The binder covers a mostly helical face of coiled-coil-helix-coiled-coil-helix domain-containing protein 7 from Polyphaga, where aromatic and aliphatic side chains lie among charged ones. All structures and binding outcomes here come from prediction, and none is measured.

Target: MKNKDAETLNPCLKEQEQTYKCFHENNFDKDACQLHIENYKTCKAFWNSVRSDRRRKGIYPLLPPVEEREHIKKEYLQAK

Starting nanobody: EVQLVESGGGLVQAGGSLRLSCVASGINASLDFMAWYRQPPGNERDWVATILGLETYYADSVKGRFTVSRDNAKNTLYLQMNSLEPEDTATYYCWDGFKDIWGQGTLVTVSS

The two are predicted to dock like this:
Amino acid sequence: MKNKDAETLNPCLKEQEQTYKCFHENNFDKDACQLHIENYKTCKAFWNSVRSDRRRKGIYPLLPPVEEREHIKKEYLQAK
Amino acid sequence: EVQLVESGGGLVQAGGSLRLSCVASGINASLDFMAWYRQPPGNERDWVATILGLETYYADSVKGRFTVSRDNAKNTLYLQMNSLEPEDTATYYCWDGFKDIWGQGTLVTVSS
């Protein structure tokens, strides 16, 4: 079940998995995992902003293909 | 400005079932990272279940008996609790993992 489809739909899959791993290792103590939670939250916010920008510009698909994500990420972060 | 309100608690006999609800309201409310915790009387708060993205996770003590789910159209997180035991007696809280906020809790009492 872990395959290209999961990565295609979730640009933050690694950040989500790291958050899970931290919780499992720390008996689900939320305070122990704040860095992972913030990293996952930041990742989701970034890609949501990318989707919103692409919607405004009429660029399809709204979520970039997996192959383009590193390039697009660099472009958006440099534009800041 | 996001608020969580739990409901559905009450008194139930051992072996019974309850479904708890947690309604999230406010701007940018999201159910993508939510959890249930419980605090038995006189004890520390324990983790019960988490929903994170498309994945669900359960404490060993509730696995197979409890099911967490969500209805995004209603901004509501659910905890279906089956085969309840007196040890499940606690105040149940929902938690928004991204905003680090808690509901006020709903009391579940399981009598033998």
């Amino acid at each position: 079940m872990k395959n290209k489809d999961a990565e295609t739909l979730n640009p933050c899959l690694k950040e989500q998995e790291q958050t899970y791993k931290c919780f499992h290792e720390n008996n689900f103590d939320k305070d122990a995992c704040q860095l992972h939670i913030e990293n996952y939250k930041t990742c989701k916010a970034f890609w949501n902003s990318v989707r919103s920008d692409r919607r405004r510009k009429g660029i399809y698909p709204l979520l970039p293909p997996v192959e383009e994500r590193e390039h697009i990420k660099k472009e958006y972060l440099q534009a800041k | 400005e996001v608020q969580l309100v739990e409901s559905g608690g009450g008194l139930v006999q051992a072996g019974g079932s309850l479904r708890l609800s947690c309604v999230a309201s406010g701007i940018n409310a999201s159910l993508d990272f939510m959890a249930w915790y419980r605090q038995p009387p006189g004890n520390e708060r324990d983790w019960v279940a988490t929903i994170l993205g498309l994945e669900t996770y359960y404490a060993d003590s509730v696995k197979g008996r409890f099911t967490v789910s969500r209805d995004n159209a209603k901004n509501t997180l659910y905890l279906q609790m089956n085969s309840l035991e007196p040890e499940d007696t606690a105040t149940y809280y929902c938690w928004d993992g991204f905003k680090d906020i808690w509901g006020q809790g709903t009391l579940v009492t399981v009598s033998s």

Numbering runs sequentially along each chain, without an antibody scheme. Each mutant is made from the running best, initially the starting nanobody, and compared with it.

In terms of binding the target, E55I with Y57S in CDR2 presumably makes the binder inferior to the running best. Beforehand, binder Y57 rests against target Y20, and E55 grazes target Q16. The mutant has no reliable pose. Serine may be too small to cover Y20, but the two edits cannot be separated, and both are dropped.

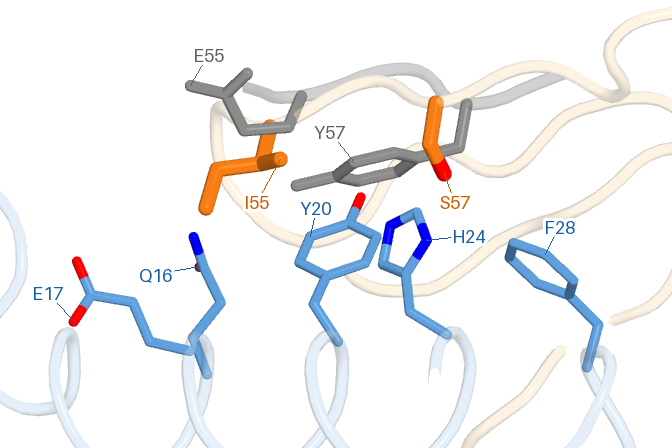
Y57S and E55I near target Q16, E17, Y20, H24 and F28, with old side chains gray, new ones orange and target residues blue. Throughout, dashed lines are the polar contacts of just the one model drawn; some don't hold up in repeat predictions, and the text doesn't count them.

In silico, G53F with L54N should lower affinity for the target. Both CDR2 residues start out brushing target Q16, and G53 also brushes target Y40. The mutant cannot be placed with confidence. A ring may not fit where glycine sits, though either edit could be responsible, and neither is kept.

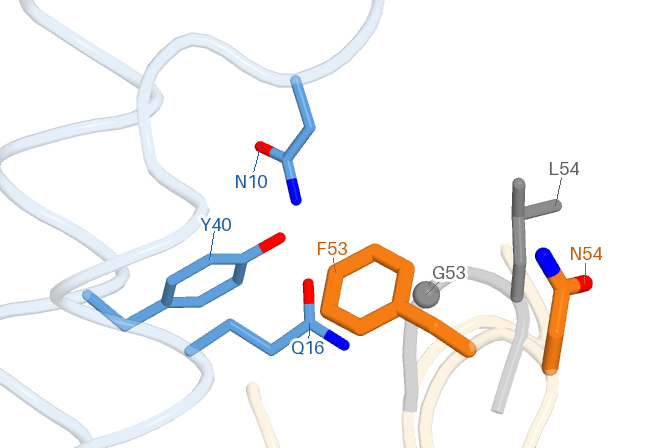
G53F and L54N with target N10, Q16 and Y40.

For F33V in CDR1, the predicted direction of binding is upward. The phenylalanine lies against target T19, F23 and I37, while valine touches F23 and Y40. Binder W95 and F98 now reach I37, which suggests that the smaller side chain lets CDR3 settle closer. F33V joins the running best.

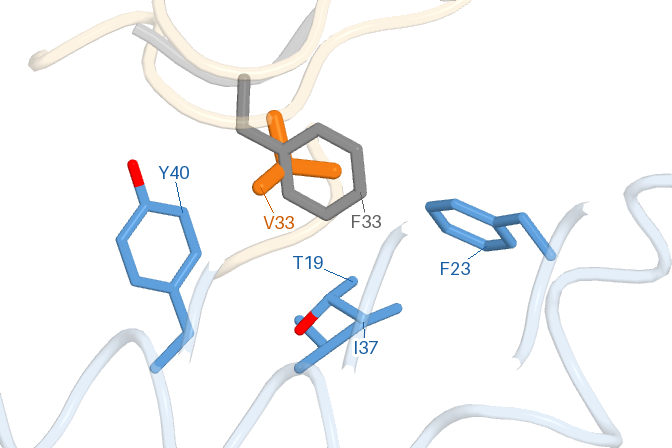
F33V with target T19, F23, I37 and Y40.

As for V33I, the binder is expected to bind about as well as before. Isoleucine keeps valine's contacts with target F23 and Y40 and adds I37. The site seems to accept either branched side chain without rewarding the extra carbon, so valine stays.

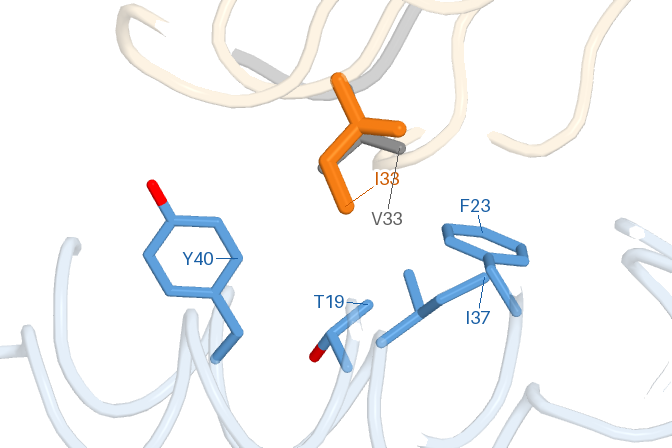
V33I with target T19, F23, I37 and Y40.

The G53V variant is predicted to lose a great deal of affinity. Glycine only skims target Q16 and Y40, yet valine leaves no credible pose. CDR2 probably needs either the empty space or a backbone shape that glycine adopts easily. G53 stays.

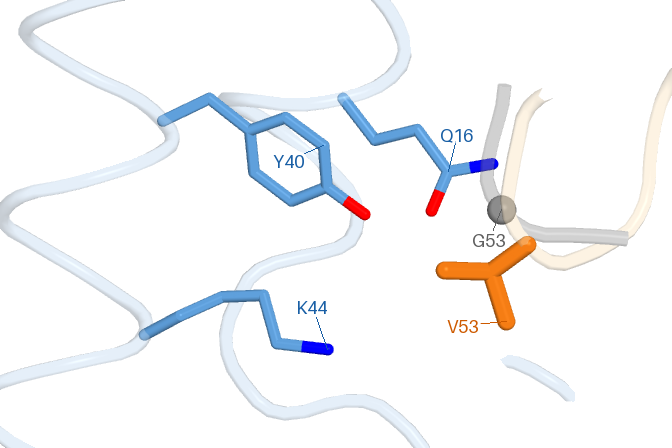
G53V, laid onto the earlier design's pose, with target Q16, Y40 and K44.

For binding the target, D32E in CDR1 presumably leaves the binder on par with the running best. Like aspartate, glutamate lies against target K44 and forms a salt bridge with it. The longer acid adds a hydrogen bond to target Y40, while binder F98 loses target I37. These changes may cancel, and D32 is retained.

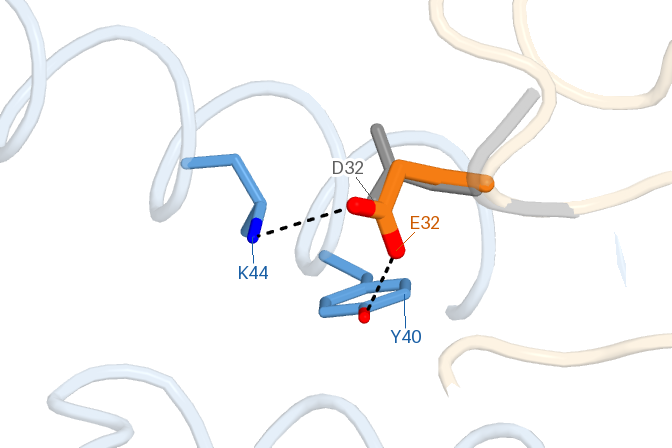
D32E with target Y40 and K44.

In silico, D32Y should sharply lower affinity. Tyrosine has no negative charge to continue the salt bridge with target K44, and no dependable pose emerges. The lost charge, the added bulk or both may be the cause, and the edit is dropped.

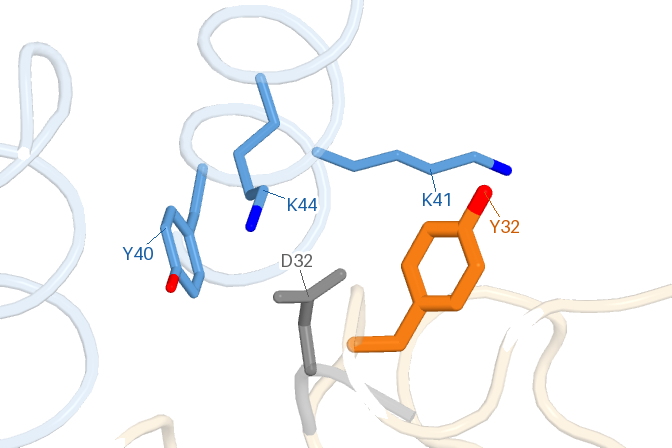
D32Y, laid onto the earlier design's pose, with target Y40, K41 and K44.

With Y57M, computed binding moves upward. Tyrosine at this stage touches target Y20 and F28, and methionine extends that to F23 and H24. A flexible, nonpolar chain plausibly fits among these rings better than a rigid one. Binder L52 gains target F23 and binder E55 gains Y20, although L52 loses its backbone hydrogen bond to target Q16 and W95 leaves target I37. Y57M is carried forward.

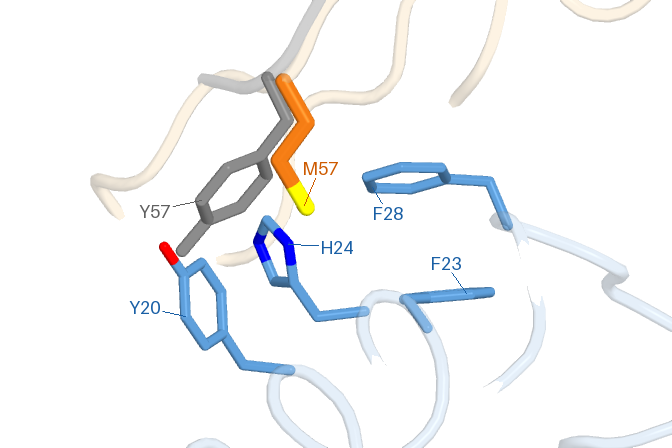
Y57M with target Y20, F23, H24 and F28.

As for E55W, the modelled binder ends up binding about as well as before. Glutamate touches target Y20, whereas tryptophan spreads across L13, Q16, E17 and Y20. Binder L52 and W95 regain their lost contacts, and binder Y37 hydrogen-bonds to the backbone of target F28. The contacts do not explain why this brings no gain. E55 remains.

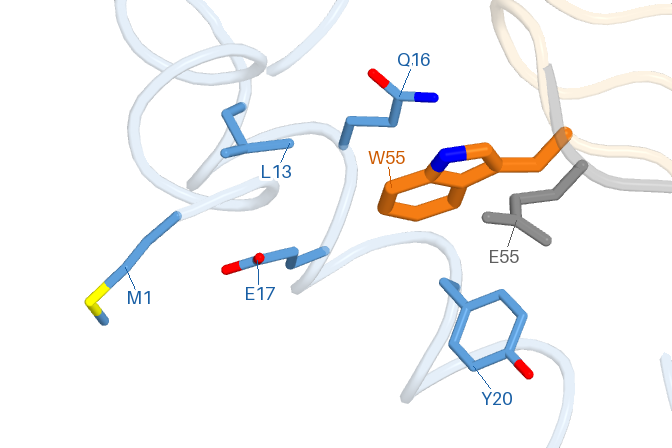
E55W with target M1, L13, Q16, E17 and Y20.

The variant with D32E and G53Q is expected to lose much of its affinity. No trustworthy pose shows what becomes of the salt bridge to target K44 or the light contacts with Q16 and Y40. D32E alone is neutral in the earlier background, so G53Q is the likelier cause, in line with G53V. Neither edit is kept.

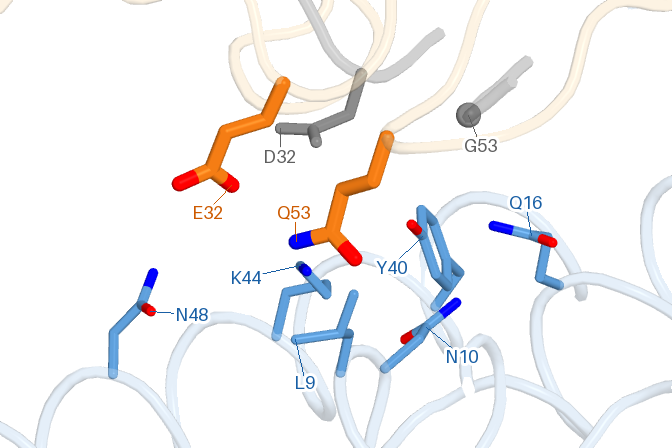
D32E and G53Q with target L9, N10, Q16, Y40, K44 and N48.

In terms of binding, L52G presumably makes the binder far inferior to the running best. This CDR2 leucine nestles among target Q16, T19, Y20, F23 and Y40, and without it the complex has no confident arrangement. Glycine likely leaves a hole in the middle of the interface, so L52 stays.

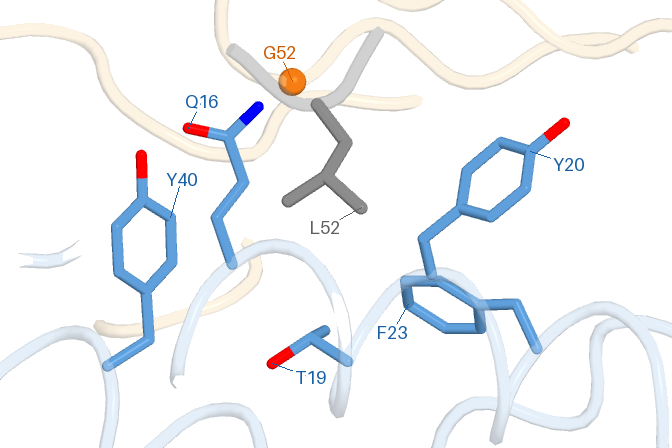
L52G, laid onto the earlier design's pose, with target Q16, T19, Y20, F23 and Y40.

In silico, L54T should not alter affinity. Leucine and threonine both make only glancing contact with target Q16, so this side chain appears to contribute little. The running best keeps L54.

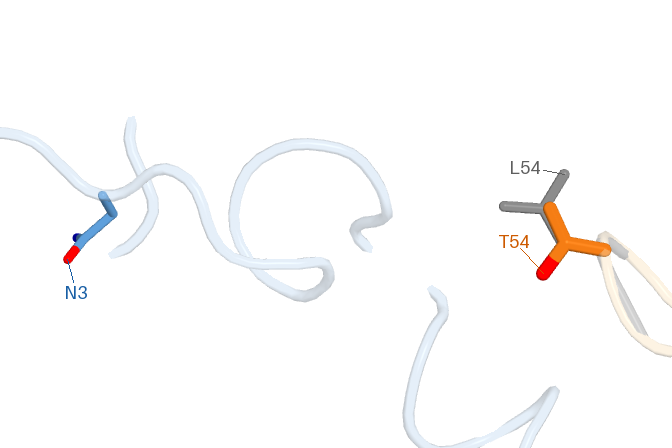
L54T with target N3.

For D32P, the predicted direction is steeply downward. Proline removes the acid that pairs with target K44 and may also distort CDR1, and the mutant has no reliable pose. Alongside D32E and D32Y, this suggests that the charge matters. D32 stays.

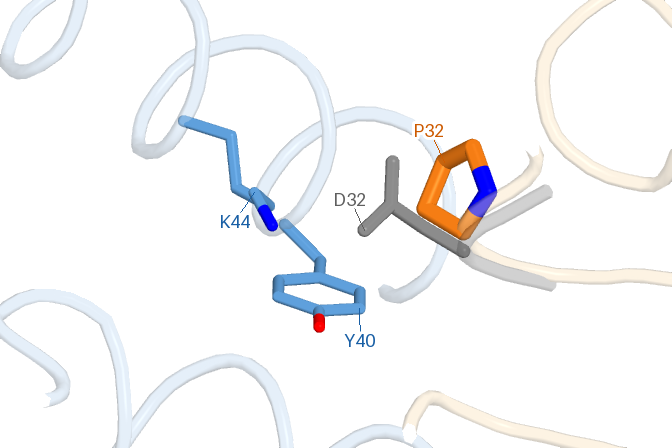
D32P, laid onto the earlier design's pose, with target Y40 and K44.

As for L52I with F98W, the binder is expected to bind worse. In CDR3, tryptophan reproduces phenylalanine's contacts with target I37, Y40, K41 and K44, including the backbone hydrogen bond to K41. Isoleucine holds target T19, Y20 and F23 but loses Q16 and Y40, and binder T50 takes over from V33 against F23. The contacts point toward a poorer fit at position 52, but neither edit is isolated. Both are dropped.

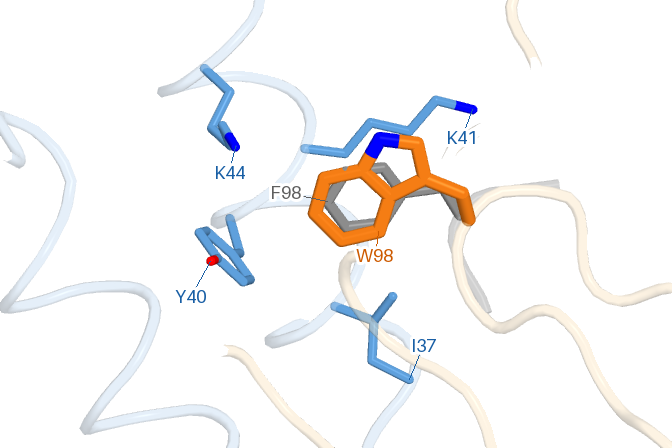
F98W with target I37, Y40, K41 and K44.

The variant with E55R and D100Q is predicted to gain affinity. Arginine keeps the contact with target Y20 and forms a salt bridge with target E17, which glutamate would tend to repel. In CDR3, glutamine gives up aspartate's salt bridge to target K30 and just reaches Q34. Binder Y37 now leans on K30, and V33 loses target F23. The new charge pair is a plausible reason, though the credit cannot be divided. Both edits are carried forward.

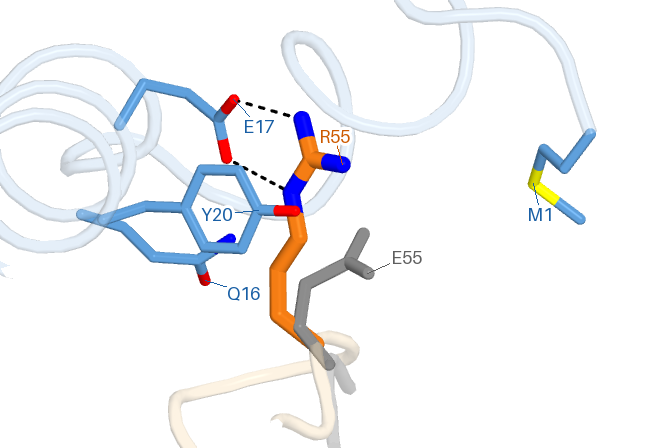
E55R with target M1, Q16, E17 and Y20.

For binding the target, L52A presumably leaves the binder far inferior to the running best. No convincing pose is found. A methyl group probably cannot span the space that leucine fills among target Q16, T19, Y20, F23 and Y40, and the edit is dropped.

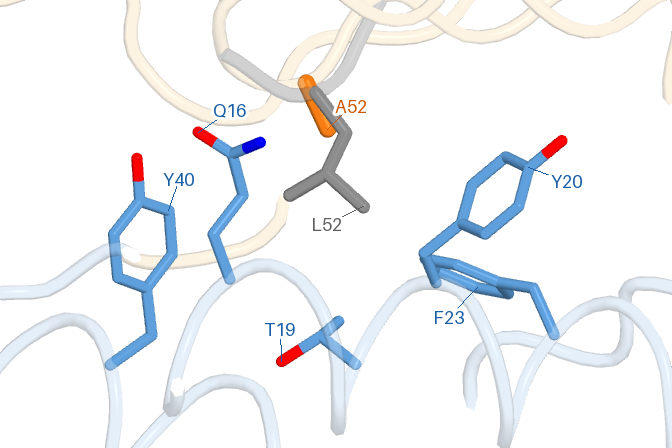
L52A, laid onto the earlier design's pose, with target Q16, T19, Y20, F23 and Y40.

In silico, L52Y should greatly lower affinity. Tyrosine brings a rigid ring and a hydroxyl to the same hollow, and again the pose is unresolved. Since smaller residues also fare poorly, the site seems to select for leucine's size and shape. L52 stays.

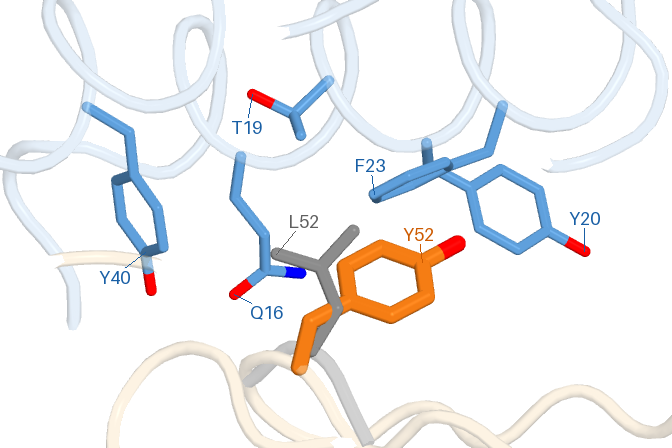
L52Y, laid onto the earlier design's pose, with target Q16, T19, Y20, F23 and Y40.

With R55I and F98Q, computed binding moves far downward. Isoleucine touches target Q16 and Y20 but cannot form the salt bridge with E17. Glutamine retains only the packing against target K41, losing I37, Y40, K44 and the backbone hydrogen bond. Binder Y37 leaves target K30 and M57 leaves target F23, and small gains by binder V33, L52 and Q100 apparently do not compensate. Either edit may contribute, and neither is kept.

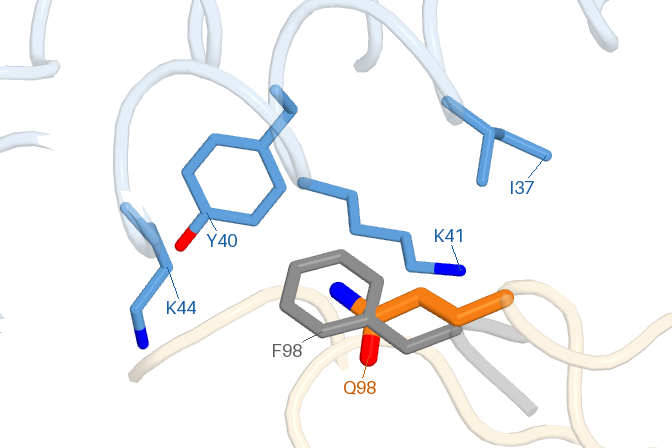
F98Q with target I37, Y40, K41 and K44.

The best design overall carries F33V, E55R, Y57M and D100Q. It is predicted to bind far better than the start, with a moderately confident interface.

Final nanobody: EVQLVESGGGLVQAGGSLRLSCVASGINASLDVMAWYRQPPGNERDWVATILGLRTMYADSVKGRFTVSRDNAKNTLYLQMNSLEPEDTATYYCWDGFKQIWGQGTLVTVSS

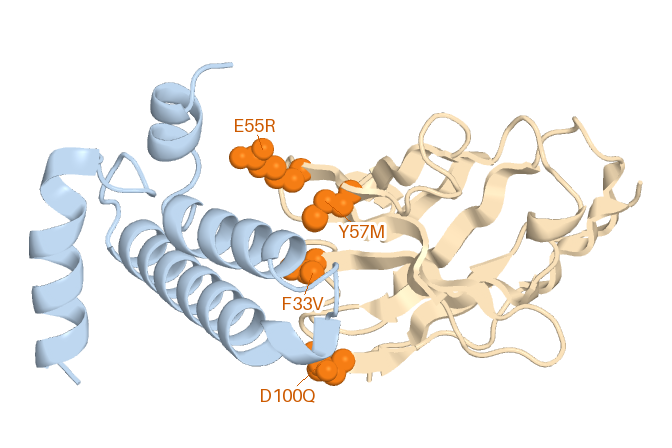
The final complex, with the target pale blue, the binder pale orange and side chains that differ from the start as orange spheres.

On this target, the predictions favor a closely fitted nonpolar core with complementary charges at its edges. Binder position 52 wants leucine against target T19, Y20, F23 and Y40, with glycine beside it at 53. Position 57 does better with methionine than tyrosine among the target's rings, and 33 with valine or isoleucine than phenylalanine. An acid at 32 suits target K44. Arginine at 55 opposite target E17 and an aromatic at 98 along target I37 to K44 also appear favored, though that evidence comes from paired edits. Binder W47 covers target F28, and Y37, W95 and W102 surround target K30, but none of these is varied.

The predictions argue against shrinking or enlarging L52, adding a side chain at 53, or replacing the acid at 32 with tyrosine or proline. Position 54 tolerates threonine, and extra contact area alone, as with tryptophan at 55, brings no predicted gain.